Client: The target is a bacterial type II toxin-antitoxin system death-on-curing family toxin: MNGEYTFLTYDDVLELHGDMIRHFGGSPGLRDQGLLESALAQPMQSFGGQYVHENIFDMAAAYCFHIAKNHPFVDGNKRTAAYAALIFFGANGIQMSPDPEDFARVVNDVAAGAMSKEALTEYFRKHAAGS
The starting nanobody, numbered sequentially, is: QVQLVESGGGLVQTGGSLRLSCAASGRTRLIYAMGWFRQAPGKEREFVSSINWYNGNTFYANSVKGRFTISRDNAKNTVYLQMNSLKAEDTAVYYCAASLTSGLRDYDLDLVSYWGQGTQVTVSS

This is the structural model for those sequences.
Amino acid sequence: MNGEYTFLTYDDVLELHGDMIRHFGGSPGLRDQGLLESALAQPMQSFGGQYVHENIFDMAAAYCFHIAKNHPFVDGNKRTAAYAALIFFGANGIQMSPDPEDFARVVNDVAAGAMSKEALTEYFRKHAAGS
Amino acid sequence: QVQLVESGGGLVQTGGSLRLSCAASGRTRLIYAMGWFRQAPGKEREFVSSINWYNGNTFYANSVKGRFTISRDNAKNTVYLQMNSLKAEDTAVYYCAASLTSGLRDYDLDLVSYWGQGTQVTVSS
Repeated sequence: MNGEYTFLTYDDVLELHGDMIRHFGGSPGLRDQGLLESALAQPMQSFGGQYVHENIFDMAAAYCFHIAKNHPFVDGNKRTAAYAALIFFGANGIQMSPDPEDFARVVNDVAAGAMSKEALTEYFRKHAAGS
Repeated sequence: QVQLVESGGGLVQTGGSLRLSCAASGRTRLIYAMGWFRQAPGKEREFVSSINWYNGNTFYANSVKGRFTISRDNAKNTVYLQMNSLKAEDTAVYYCAASLTSGLRDYDLDLVSYWGQGTQVTVSS
């Protein structure tokens, strides 16, 4: 496939979620395994040997968007969605450091249906250059 | 989960040197940064130094700049803290820290994801 990427595994995201609950509170637990699996499949989805999400920013947006929208956990879905994208960037050599309060607003908008995946891609692209 | 094991602490005279090691195991690919914090008796745990895992960038508390050097060995998933020109004020328990979400800086205690058990460093006259 074009480009080599380090993707997050199912177990990676479970550990990230546990970390988020430990640090920020809320009830632990996975509400729906299939919804998590569906969300994590999106960034690596391919057709004809090409990734559907064609670059690292689209892939990170897919992690954030689909985890937030699918709501697979009892609590911490938005926070896990946000940090999954940040960890994905870091695992692929990109430092992403958006303002925490602004990023929380963005992820809230994603979860509420007010922000598209494409707009989230542009948000990440804009903030990578400023880190 | 990530496990952190420190080593290299001990008793050393003022002006001396020690090298601390911290070996990480488990799901280490999730690590964004590793570093060192320290806690003297009766004081709050404070940042010492950190290194970003993927690009190697380093950060230091002002009190240790020029005396301490952090480095990493990616093949061994190990971080080192070379401590030179040690002073009595460096006496503390040194904790290895790993963060999944942050580069670890002065205010990042709340974003540390995993801590080691700590290793004692005692600097005497």

Consultant: All structures and outcomes here are computed predictions, untested by experiment.

Client: What happens with Y32N in the binder's CDR1, plus T101E and Y114E in CDR3?

Consultant: The predicted effect is negative. Neither this candidate nor the starting design has a reliable placement on the target, so contacts cannot explain the difference. We keep the starting design.

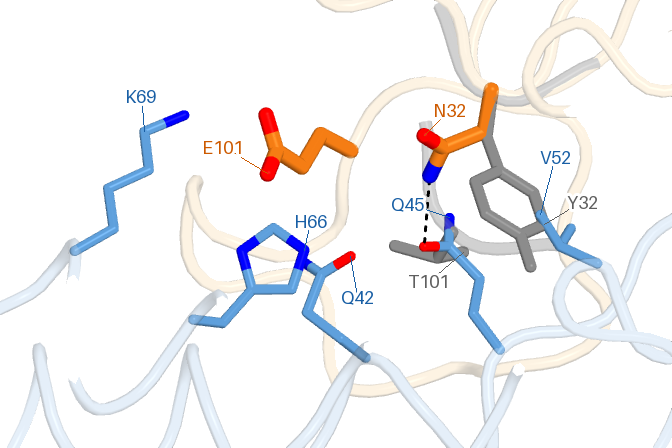
T101E and Y32N near target Q42, Q45 and K69, with the old binder overlaid on the new pose (old side chains gray, new orange, target residues blue). Each close-up shows one of several predicted models, with close polar atoms joined by dashes; the text follows the consensus of the predictions, so the two can differ.

Client: What about R27Y in CDR1 with Y54R in CDR2?

Consultant: This pair has a large positive predicted effect and becomes the best design so far. A defined pose emerges: binder Y27 lies against target D12 and E15, hydrogen bonding to D12's side chain and backbone, while binder R54 rests on target A91. Tyrosine offers both a broad ring and a hydroxyl, though either substitution could be responsible.

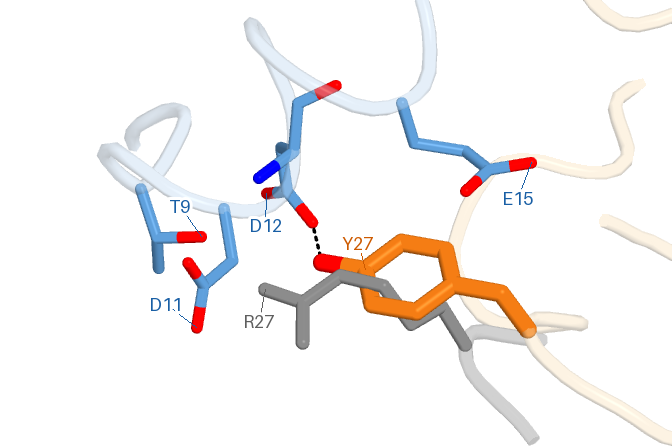
R27Y beside target T9, D11, D12 and E15.

Client: Suppose we add R29S in CDR1, with S113G and Y114F in CDR3?

Consultant: The predicted effect is strongly negative, so we discard them. Binder R29 forms a salt bridge with target D12 and a hydrogen bond to the F7 backbone, whereas binder S113 and Y114 only graze the target. With the substitutions, the pose becomes uncertain. Losing arginine's charge and reach is a plausible cause.

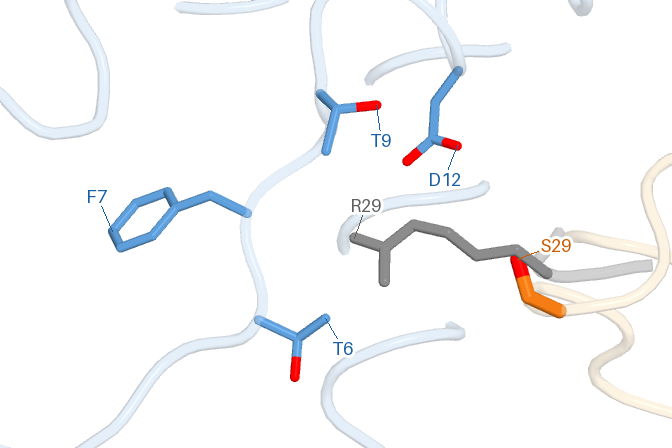
R29S with target T6, F7, T9 and D12.

Client: And R29G with the same S113G and Y114F?

Consultant: Again the predicted effect is strongly negative, with no dependable pose. Glycine cannot replace the salt bridge either, but both candidates share the CDR3 substitutions, so position 29 cannot take all the blame. Nothing carries forward.

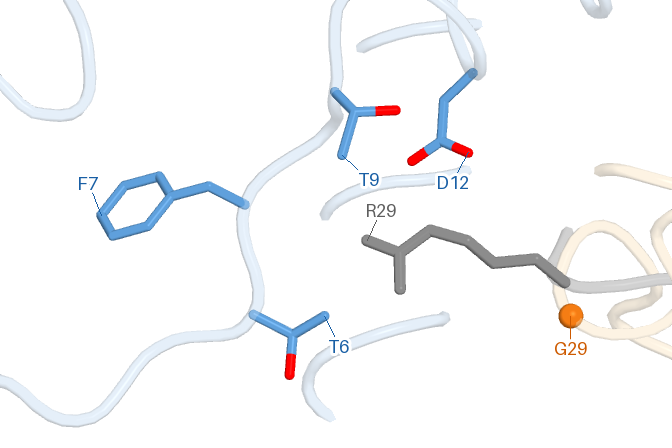
R29G overlaid on the earlier design's pose, near target T6, F7, T9 and D12.

Client: How do L100Y, L109R and D110G fare in CDR3?

Consultant: Their predicted effect is positive, and we keep all three. Binder L100 sits against target I87, while its tyrosine replacement only brushes D19 and I87. Binder positions 109 and 110 make no consistent contact before or after, so the contacts leave this gain unexplained.

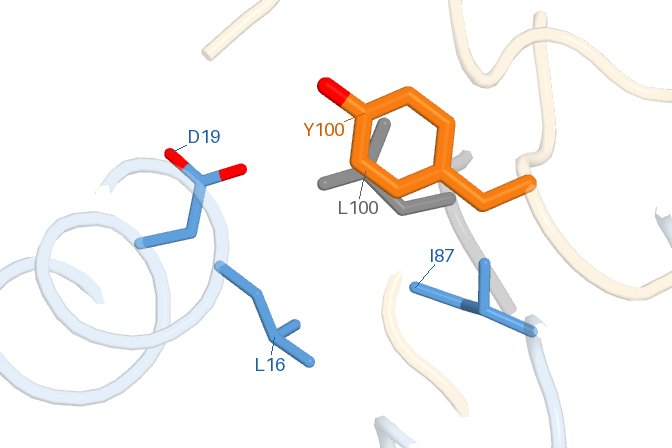
L100Y among target L16, D19 and I87.

Client: What about S102A and G110D in that loop?

Consultant: They have a large negative predicted effect and are dropped. Binder A102 gains a faint touch on target Q95, and position 110 stays without lasting contact. The loop's shape may suffer, but the contacts offer no clear reason.

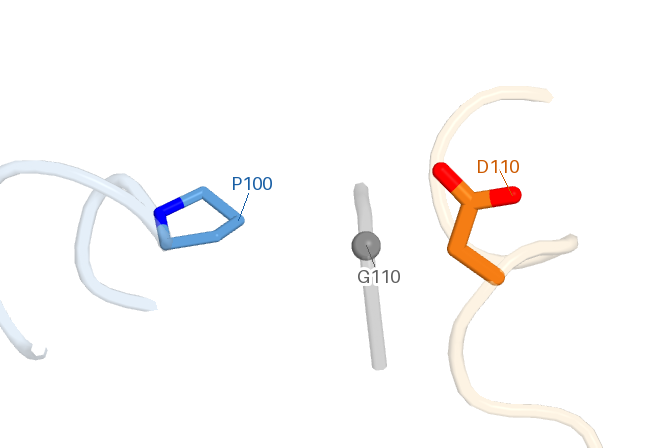
G110D near target P100.

Client: How does Y27F with R54M compare?

Consultant: It comes out strongly negative in the predictions, with no trustworthy pose, and we set it aside. Phenylalanine lacks the hydroxyl that binder Y27 can offer target D12. Methionine cannot reproduce the side-chain hydrogen bonding of binder R54, which now reaches the backbone of target G90 and A91. Either loss could matter.

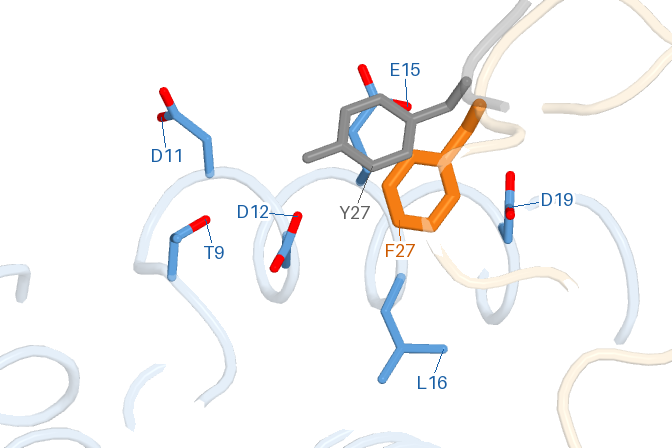
Y27F near target D11, D12, E15 and L16.

Client: And V112I alone, in CDR3?

Consultant: The predicted effect is positive, giving a new best design so far. Binder V112 hardly reaches target H23, but isoleucine nestles against D19, M20, H23 and F24. Its extra carbon probably fills this partly hydrophobic helical surface better. Elsewhere, binder Y32 and D106 gain contacts with target Q95.

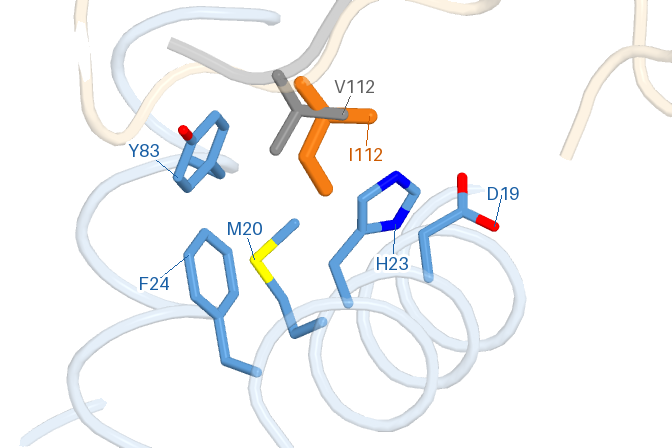
V112I beside target D19, M20, H23, F24 and Y83.

Client: What do T101E, G110P and L111M do in CDR3?

Consultant: Together they have a positive predicted effect and carry forward. Binder L111 touches just target Y83, whereas the longer, flexible methionine spans M20, Y83 and L86. Binder position 101 shifts from target L86 and I87 to Y83 and L86, and proline loses binder G110's backbone hydrogen bond to Y83. Binder Y100 also settles against target L16 and Y83. Broader hydrophobic packing may explain the gain.

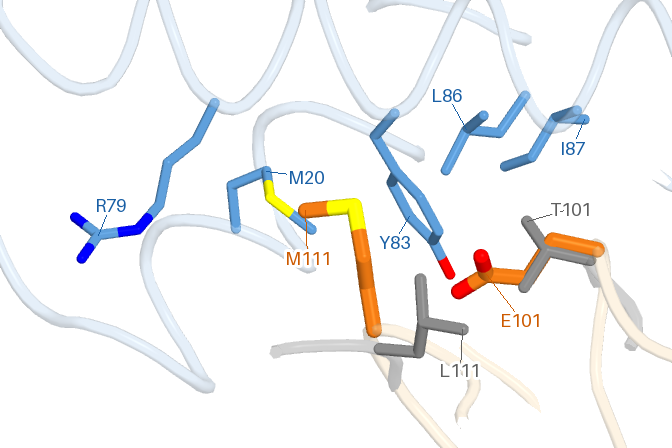
L111M and T101E with target M20, R79, Y83, L86 and I87.

Client: What if we revert just one, with E101T?

Consultant: The predicted effect is negative, so E101 stays. Threonine keeps contact with target Y83 but trades L86 for I87, and binder framework residue Q1 loses its backbone hydrogen bond to target D19. Glutamate's longer reach may suit this version of the loop.

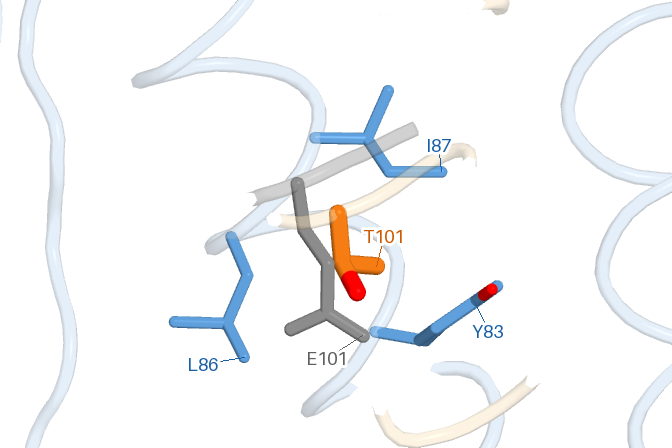
E101T near target Y83, L86 and I87.

Client: How about Y27N and R29S in CDR1, with S113Y in CDR3?

Consultant: For these, the predicted effect is strongly negative, and none is kept. The candidate has no reliable pose. Binder Y27 and R29 both hold target D12, and shortening them probably removes that anchor, although a bulky tyrosine where binder S113 skims target H23 could also interfere.

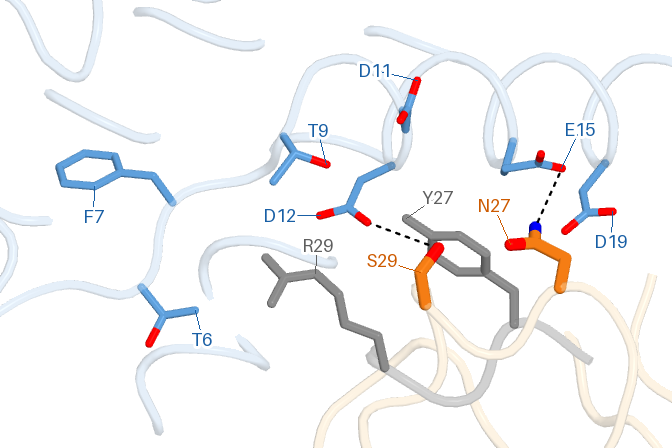
Y27N and R29S near target F7, T9, D12 and E15.

Client: And E101T together with P110D?

Consultant: The predicted effect is positive, making this the best design so far. Binder T101 keeps glutamate's contacts with target Y83 and L86 and adds I87. Binder Y32 gains target G93 and binder S102 gains Q95, though binder I112 leaves target F24. Since E101T alone is negative, P110D makes the difference here. Neither P110 nor D110 steadily touches the target, so releasing proline's backbone constraint may help the loop settle.

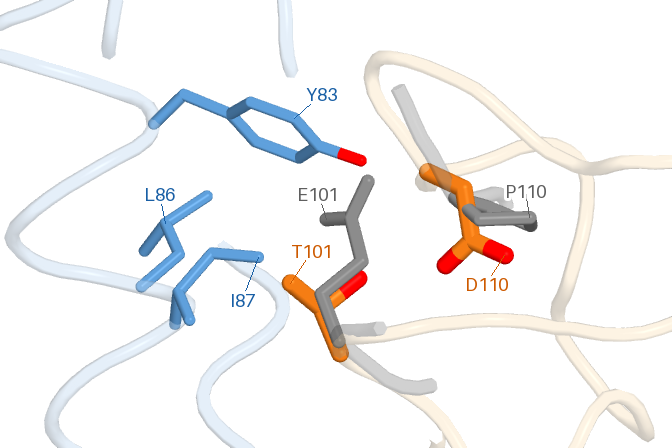
E101T and P110D, with target Y83, L86 and I87.

Client: What comes of R29H in CDR1 and I112T in CDR3?

Consultant: A large negative predicted effect, so both are rejected. Histidine reduces binder R29's salt bridge with target D12 to a hydrogen bond. Binder I112 covers target D19, M20, H23 and Y83, but the smaller, polar threonine retains only Y83. Both losses probably contribute.

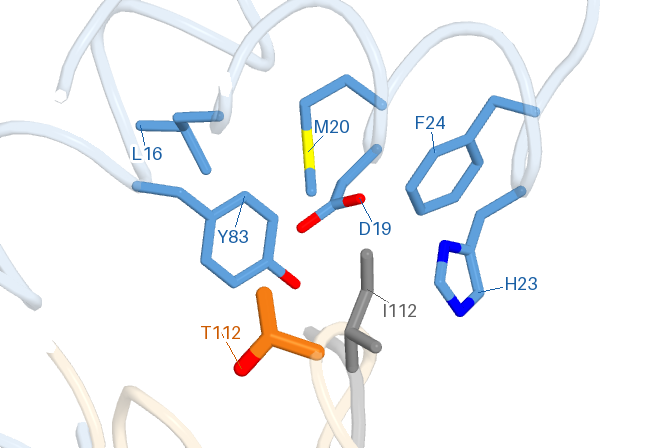
I112T among target D19, M20, H23, F24 and Y83.

Client: What about Y27R and Y32F in CDR1, with Y100L in CDR3?

Consultant: Their predicted effect is strongly negative, and we leave them out. Binder R27 forms salt bridges with target D12 and E15 but lacks tyrosine's hydrogen bond to the D12 backbone. Binder F32 keeps its predecessor's contacts and adds target I94. Leucine at binder position 100 holds target I87 but gives up L16 and Y83. The new charge pairs apparently cannot offset the losses.

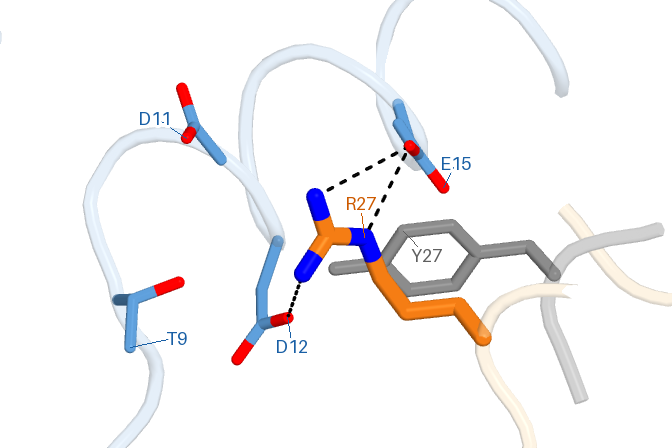
Y27R beside target T9, D11, D12 and E15.

Client: And Y27K in CDR1, with S102Q and D108S in CDR3?

Consultant: Here the predicted effect is strongly negative, so the best design so far stands. Lysine also pairs with target D12 and E15 while losing the backbone hydrogen bond. Binder Q102 touches target Q95 less than serine does, and binder S108 loses a marginal contact with target P100. As in the arginine candidate, binder Q1 loses target D19 and R22. This suggests that tyrosine's fit matters more than charge, though neither candidate isolates it.

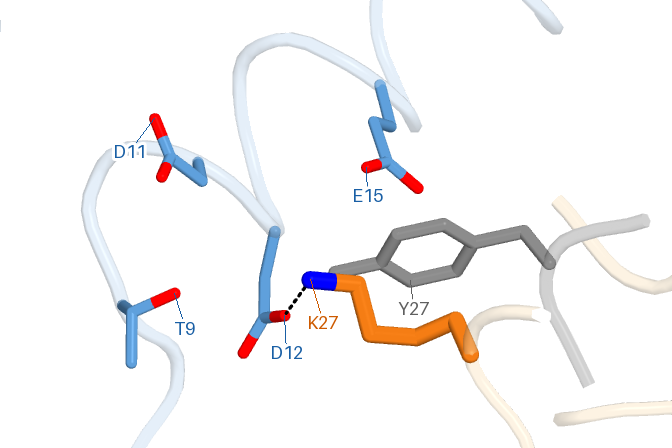
Y27K beside target T9, D11, D12 and E15.

Client: Which design is best overall?

Consultant: It carries R27Y, Y54R, L100Y, L109R, L111M and V112I, with positions 101 and 110 back at their starting residues. Its predicted effect relative to the start is strongly positive, and its modelled interface is confident.
Its sequence is: QVQLVESGGGLVQTGGSLRLSCAASGYTRLIYAMGWFRQAPGKEREFVSSINWRNGNTFYANSVKGRFTISRDNAKNTVYLQMNSLKAEDTAVYYCAASYTSGLRDYDRDMISYWGQGTQVTVSS

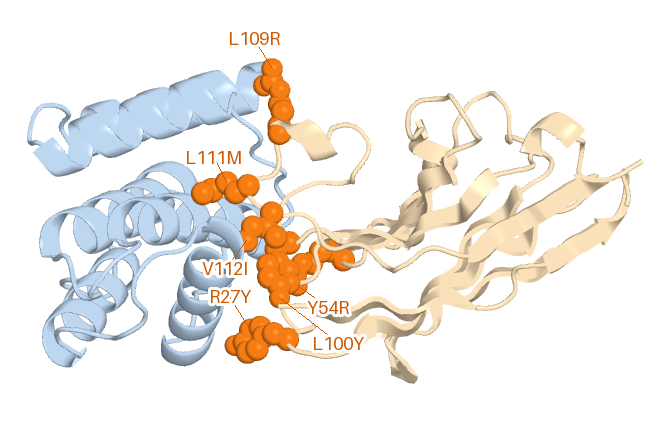
The whole final complex, with the target pale blue, the binder pale orange and side chains differing from the start as orange spheres.

Client: So what does this target want from a binder?

Consultant: At target D12 and E15, the predictions favor binder Y27 for packing and hydrogen bonds, with R29 supplying a salt bridge to D12. Across target L16, M20, H23, Y83, L86 and I87, they favor substantial hydrophobic surfaces from binder L30, Y100, M111 and I112, alongside T101. I112 has the clearest individual support.

Around the edge, binder Y32 and R54 cover target G90, A91, G93 and Q95. Binder G103 and D106 hydrogen bond to target Q95, R109 to the S97 backbone, and Q1 and Y114 to D19.

The predictions argue against replacing binder Y27, R29 or R54, or putting a small polar residue at 112, though that evidence comes from combined substitutions. They also favor choosing binder positions 101 and 110 together, since threonine at 101 fares better beside aspartate than beside proline.